# Substitutions in a nanobody against a DcrB-related protein

The target is a DcrB-related protein from Morganellaceae.

Target sequence: MSRDDKPADETFDDYVARQKQLLQRSLKDWQLLEEKPSVLGLDGIHGYLISSRYRPNKKQQVYQIQAVYPFSDTQTLIFTMSSPNAFNDEQWAWMNTLLLSFQPRG

Starting nanobody (VHH), numbered sequentially along the chain: QVQLVESGGGLVQPGGSLRLSCAASGFTFSSYHMTWVRQAPGKGPEWIAVISTGGWILRTDSTKGRFTISRDNAKNTLYLQMTSLKPEDTALYYCAKLRKFSIYPDYRGPGTQVTVSS

Every structure and binding outcome here comes from prediction, not measurement.

## Y104L

Y104L, in CDR3 of the starting design, gives a large predicted loss. The binder's Tyr104 rests against target Gln103 and hydrogen-bonds to its backbone, whereas the leucine design cannot be placed reliably on the target. Leucine has no polar side-chain group, so the missing bond is a plausible cause. The starting sequence remains the working design.

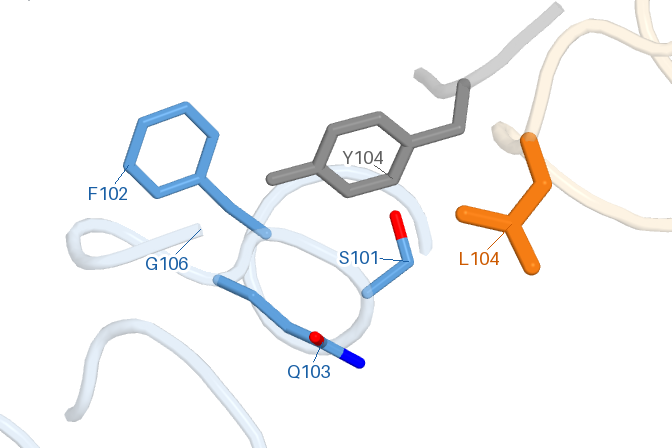
Y104L is overlaid on the earlier pose, with the old side chain gray, the new one orange, and target Ser101, Phe102 and Gln103 blue. Dashes in these pictures mark polar contacts in a single prediction; a bond that most other predictions lack is treated as absent in the text.

## W56Y

With W56Y in CDR2, the nanobody is predicted to bind far worse, and the substitution is dropped. Its Trp56 lies against target Met81 and the helical residues Glu90, Gln91 and Trp94. Tyrosine yields no dependable complex, perhaps because a single ring cannot cover the surface that the larger indole spans.

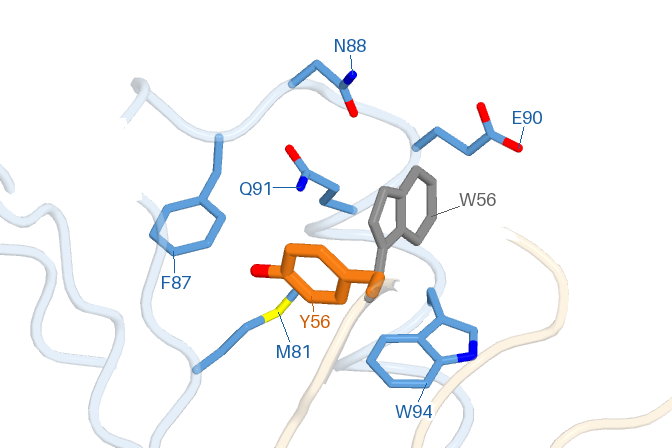
W56Y is overlaid on the earlier pose beside target Met81, Glu90, Gln91 and Trp94.

## F101Y

F101Y, in CDR3, makes binding far less likely, by the model, and is not kept. The binder's Phe101 only grazes target Thr97 and Ser101, and the tyrosine design has no settled placement. Such light contacts do not explain the loss, although there may be little room for a longer side chain.

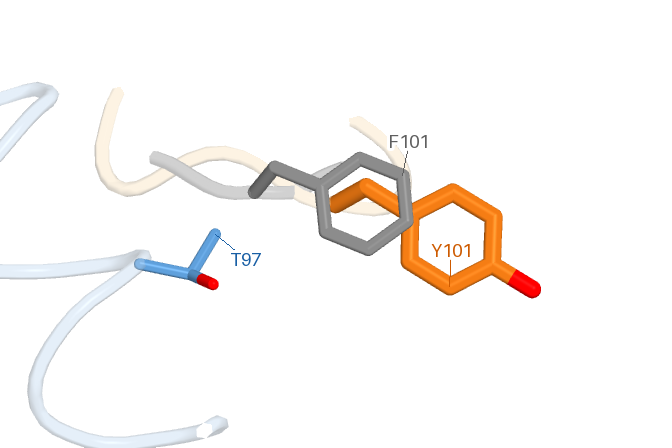
F101Y is superimposed on the earlier pose next to target Thr97.

## S52G

S52G, in CDR2, brings a large predicted loss and is discarded. The binder's Ser52 sits against target Trp94; with glycine, the arrangement of the complex becomes uncertain. Removing the side chain may both take away that contact and loosen the loop.

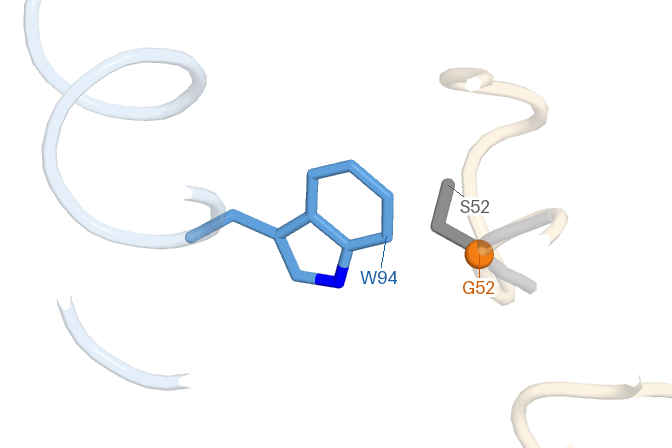
S52G is superimposed on the earlier pose next to target Trp94.

## S52N+L58I+F101H

The design carrying S52N+L58I+F101H is predicted to bind far worse, leaving the working design unchanged. Beforehand, binder Ser52 touches target Trp94, binder Leu58 fits among target Phe79, Trp94, Met95 and Leu98, and binder Phe101 skims the helix. No trustworthy complex emerges afterwards. Isoleucine branches closer to the backbone than leucine and may fit the hydrophobic patch poorly, but any of the substitutions could be responsible.

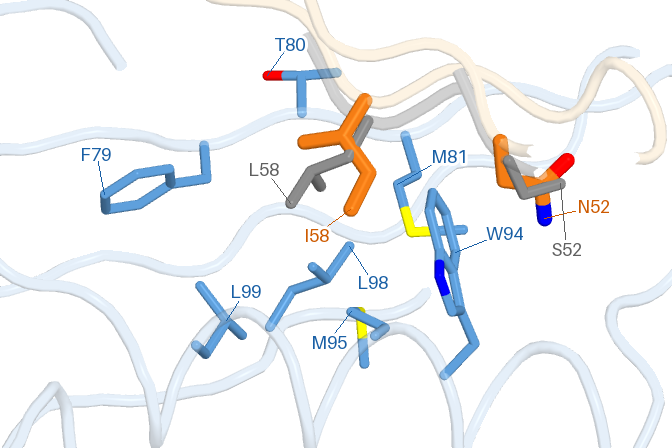
L58I and S52N are shown with target Phe79, Trp94, Met95 and Leu98.

## Y104N

Y104N, in CDR3, gives a predicted gain and enters the working design. Where tyrosine hydrogen-bonds to the backbone of target Gln103, asparagine bonds to that of target Ser101 while still resting against Gln103. Elsewhere, binder Leu58 gains contact with target Thr80. The short amide appears well suited to reaching the backbone at the end of the target helix.

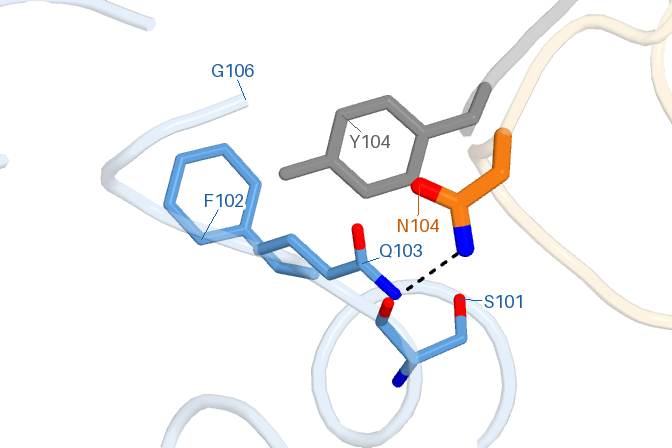
Y104N is shown with target Ser101, Phe102 and Gln103.

## S102N+I103L+N104L

A large predicted loss follows S102N+I103L+N104L in CDR3, and the set is dropped. In the working design, Ser102 brushes target Leu98 and Ser101, while Ile103 lies against target Leu98 and Phe102 and bonds through its backbone to target Ser101. The new design cannot be positioned with confidence. Losing the amide of binder Asn104 is a plausible contributor, given Y104L, but it is not isolated here.

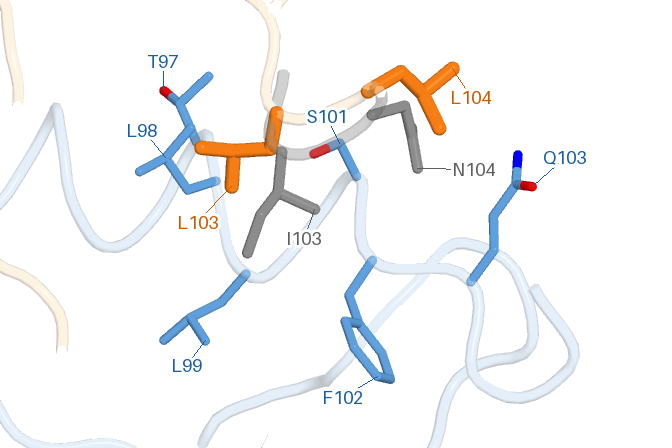
I103L and N104L are overlaid on the earlier pose near target Leu98, Ser101, Phe102 and Gln103.

## F101W+S102R+I103T

F101W+S102R+I103T leaves the nanobody far less likely to bind, by the model, and is not carried forward. Binder Phe101 and Ser102, both marginal contacts with the helix, become bulkier, while Ile103 becomes smaller and more polar opposite target Leu98 and Phe102. No reliable complex results. Crowding and lost hydrophobic contact are both possible and cannot be separated.

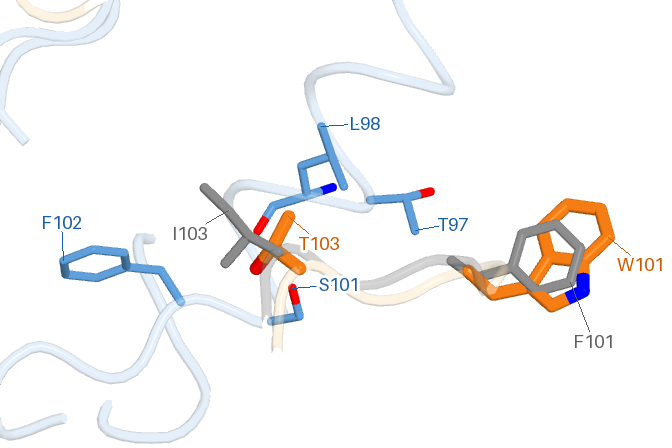
I103T and F101W are overlaid on the earlier pose near target Thr97, Leu98, Ser101 and Phe102.

## W56K+I57W+L58M

For W56K+I57W+L58M in CDR2, the result is a large predicted loss, so the working design stands. Its Trp56 and Leu58 both contact target Trp94, and Ile57 lightly meets that residue and the target strand from Thr80 to Ser82. The altered nanobody finds no convincing placement. Exchanging a broad indole for a flexible, charged lysine may weaken the packing, though the neighboring substitutions could matter as much.

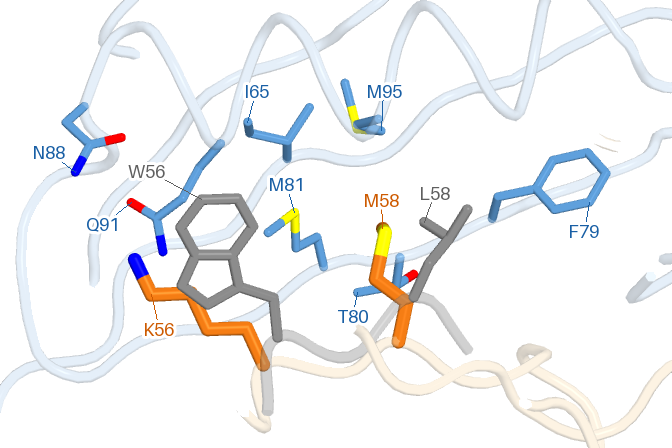
L58M and W56K are superimposed on the earlier pose with target Phe79, Met81, Gln91 and Met95.

## R59Q

The R59Q design, altered in CDR2, is predicted to bind worse and is set aside. Arginine and glutamine both make a main-chain hydrogen bond with the backbone of target Thr80, but only arginine also packs against that residue. The longer side chain therefore seems to add something to the backbone pairing, and its charge may also count.

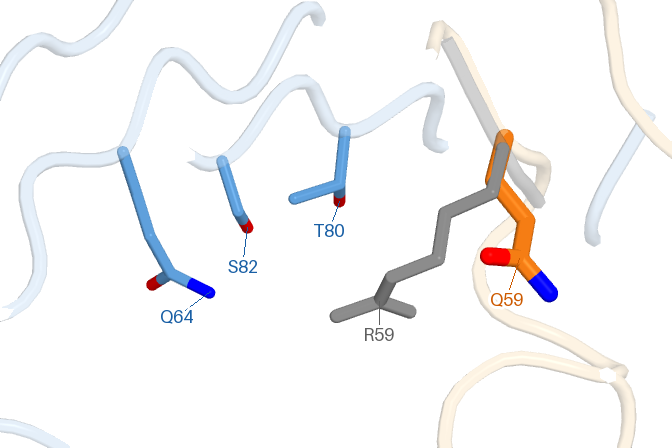
R59Q is shown with target Gln64, Thr80 and Ser82.

## G54E

The G54E design, also altered in CDR2, is predicted to bind better and becomes the working design. Neither glycine nor glutamate holds a steady contact with the target in this comparison, so the contacts do not explain the gain. One possibility is that replacing glycine restricts the loop to a more suitable shape.

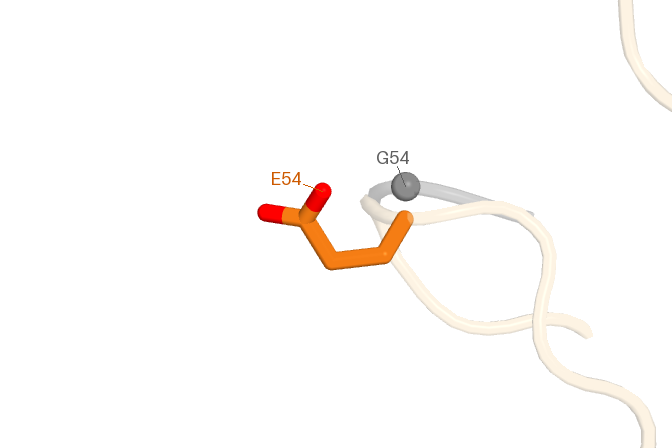
G54E is shown with no target residue close enough to be drawn.

## N104F

N104F produces a large predicted loss, so asparagine stays. The binder's Asn104 hydrogen-bonds to the backbone of target Ser101, and phenylalanine leaves the complex poorly defined. Tyrosine and asparagine both support a complex, whereas leucine and phenylalanine do not, which suggests that hydrogen bonding matters more here than size or aromaticity.

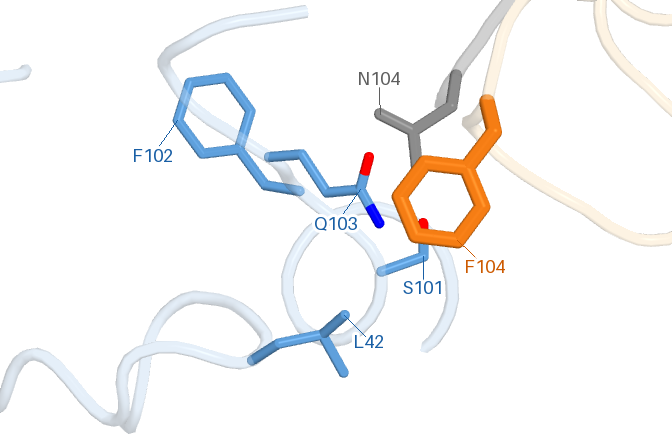
N104F is overlaid on the earlier pose near target Leu42, Ser101, Phe102 and Gln103.

## H33D+F101V+S102N

H33D+F101V+S102N makes binding more likely, by the model, and all three substitutions are carried forward. In CDR1, Asp33 retains a hydrogen bond to target Trp94 but gives up histidine's packing; a carboxylate is a good acceptor for an indole NH. In CDR3, Val101 settles against target Thr97 and Leu98, on a helix that phenylalanine only skims. Binder Asn102, like serine, scarcely reaches target Leu98 and Ser101. This comparison alone cannot apportion the gain.

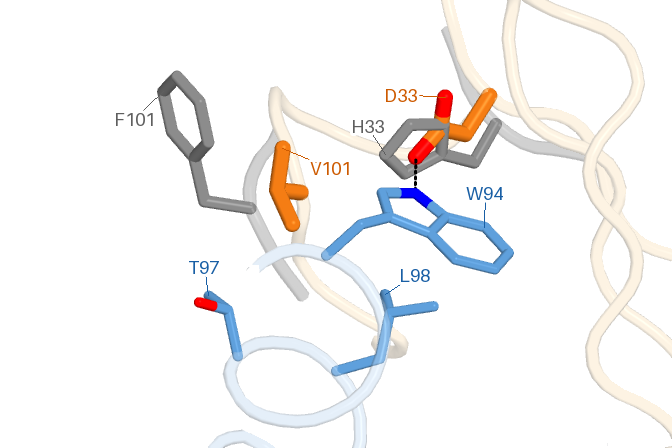
F101V and H33D are shown with target Trp94, Thr97 and Leu98.

## V101F

V101F, which restores the original residue, gives a predicted loss and is not retained. Valine's close fit against target Thr97 and Leu98 gives way to glancing contacts. Elsewhere, binder Leu58 leaves target Leu98, binder Asp61 loses its backbone pairing with target Ile78, and binder Lys64 loses a salt bridge to target Asp4. The ring may shift how the whole nanobody sits, and the reversal suggests that F101V contributes to the preceding gain.

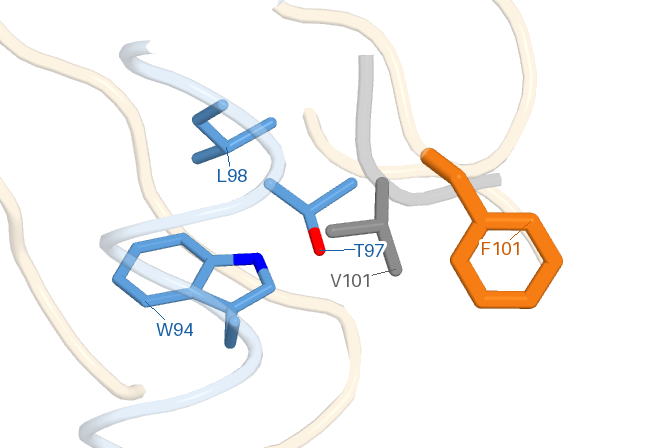
V101F is shown with target Trp94, Thr97 and Leu98.

## L58P

With L58P in CDR2, binding is predicted to be far worse, and leucine is kept. The binder's Leu58 bridges target Phe79 and Thr80 on the strand and Trp94 and Leu98 on the helix; the proline design has no credible placement. Proline has less reach and constrains the backbone, so it may both vacate this patch and disturb the adjacent pairing of binder Arg59.

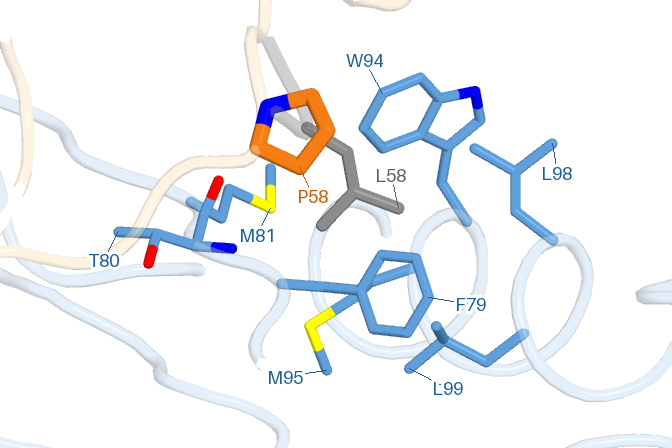
L58P is overlaid on the earlier pose among target Phe79, Thr80, Trp94 and Leu98.

## V101G

A predicted gain accompanies V101G, which joins the working design. Glycine gives up valine's packing against target Thr97 and Leu98 and only brushes the helix. Target Met81 exchanges its contact with binder Trp56 for one with binder Leu58, which loses target Leu98. These contacts do not readily explain the gain, but less bulk or greater flexibility may help CDR3 settle beside the helix.

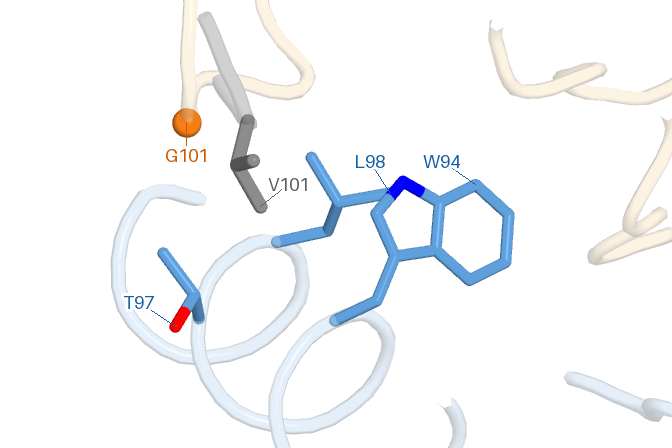
V101G is shown with target Trp94, Thr97 and Leu98.

## N102M

N102M, in CDR3, makes the nanobody less likely to bind, by the model, and is dropped. Asparagine only grazes target Leu98 and Ser101, whereas methionine lies firmly against Ser101. Binder Leu58 regains target Leu98 and binder Asp61 bonds to target Thr80, but binder Asn104 loses a hydrogen bond to the backbone of target Gln103. That bond may be worth more than the added contacts.

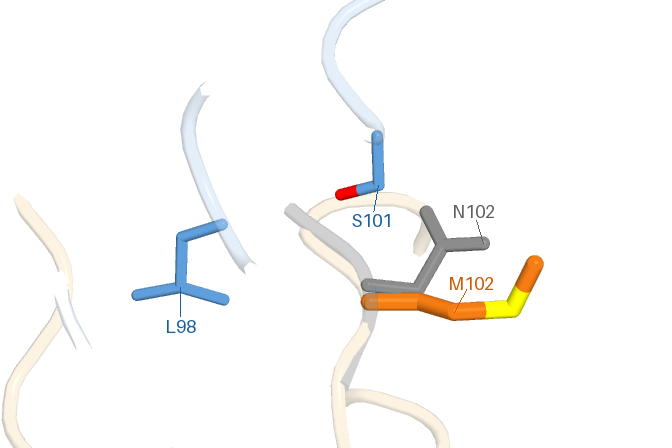
N102M is shown with target Leu98 and Ser101.

## H33D+G54E+F101G+S102N+Y104N

The best design of the series carries H33D+G54E+F101G+S102N+Y104N. It is predicted to bind far better than the starting design, and its interface is modelled with confidence.

Final sequence: QVQLVESGGGLVQPGGSLRLSCAASGFTFSSYDMTWVRQAPGKGPEWIAVISTEGWILRTDSTKGRFTISRDNAKNTLYLQMTSLKPEDTALYYCAKLRKGNINPDYRGPGTQVTVSS

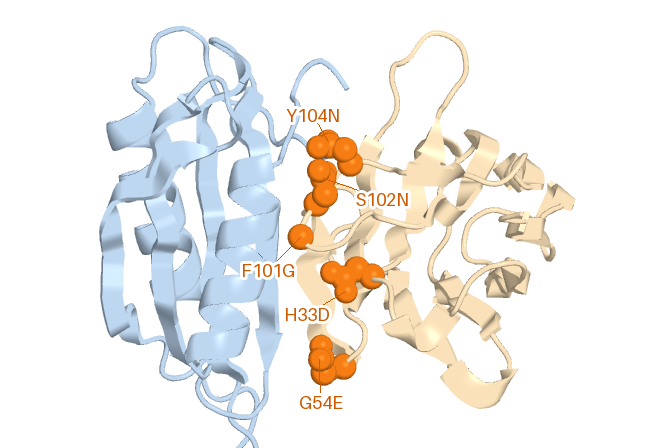
The whole final complex is shown with the target pale blue, the binder pale orange, and side chains that differ from the start as orange spheres.

## What the predictions favor

The predictions favor a binder that surrounds target Trp94 and pairs with the nearby strand. On the binder, this means a broad aromatic at Trp56, a leucine at position 58 between strand and helix, the small side chains of Val50 and Ser52, and a hydrogen-bonding partner at position 33. Binder Arg59 and Asp61 pair with the backbones of target Thr80 and Ile78, with arginine preferred to glutamine. Framework residues hold the target's N-terminal loop, including a salt bridge from Lys64 to target Asp4. Binder Glu54 is preferred to glycine for unclear reasons, despite ending up near the like charge of target Glu90.

In CDR3, the preference at position 101 is for small size, with glycine ahead of valine and valine ahead of phenylalanine. Ile103 supplies hydrophobic contact with target Leu98 and Phe102, although it is never varied alone. Position 104 favors a side chain that can hydrogen-bond to the target backbone, with asparagine the best of those tried.

By the same predictions, a binder should avoid nonpolar residues at 104, aromatic bulk at 101, methionine at 102, proline at 58, tyrosine at 56 and glycine at 52.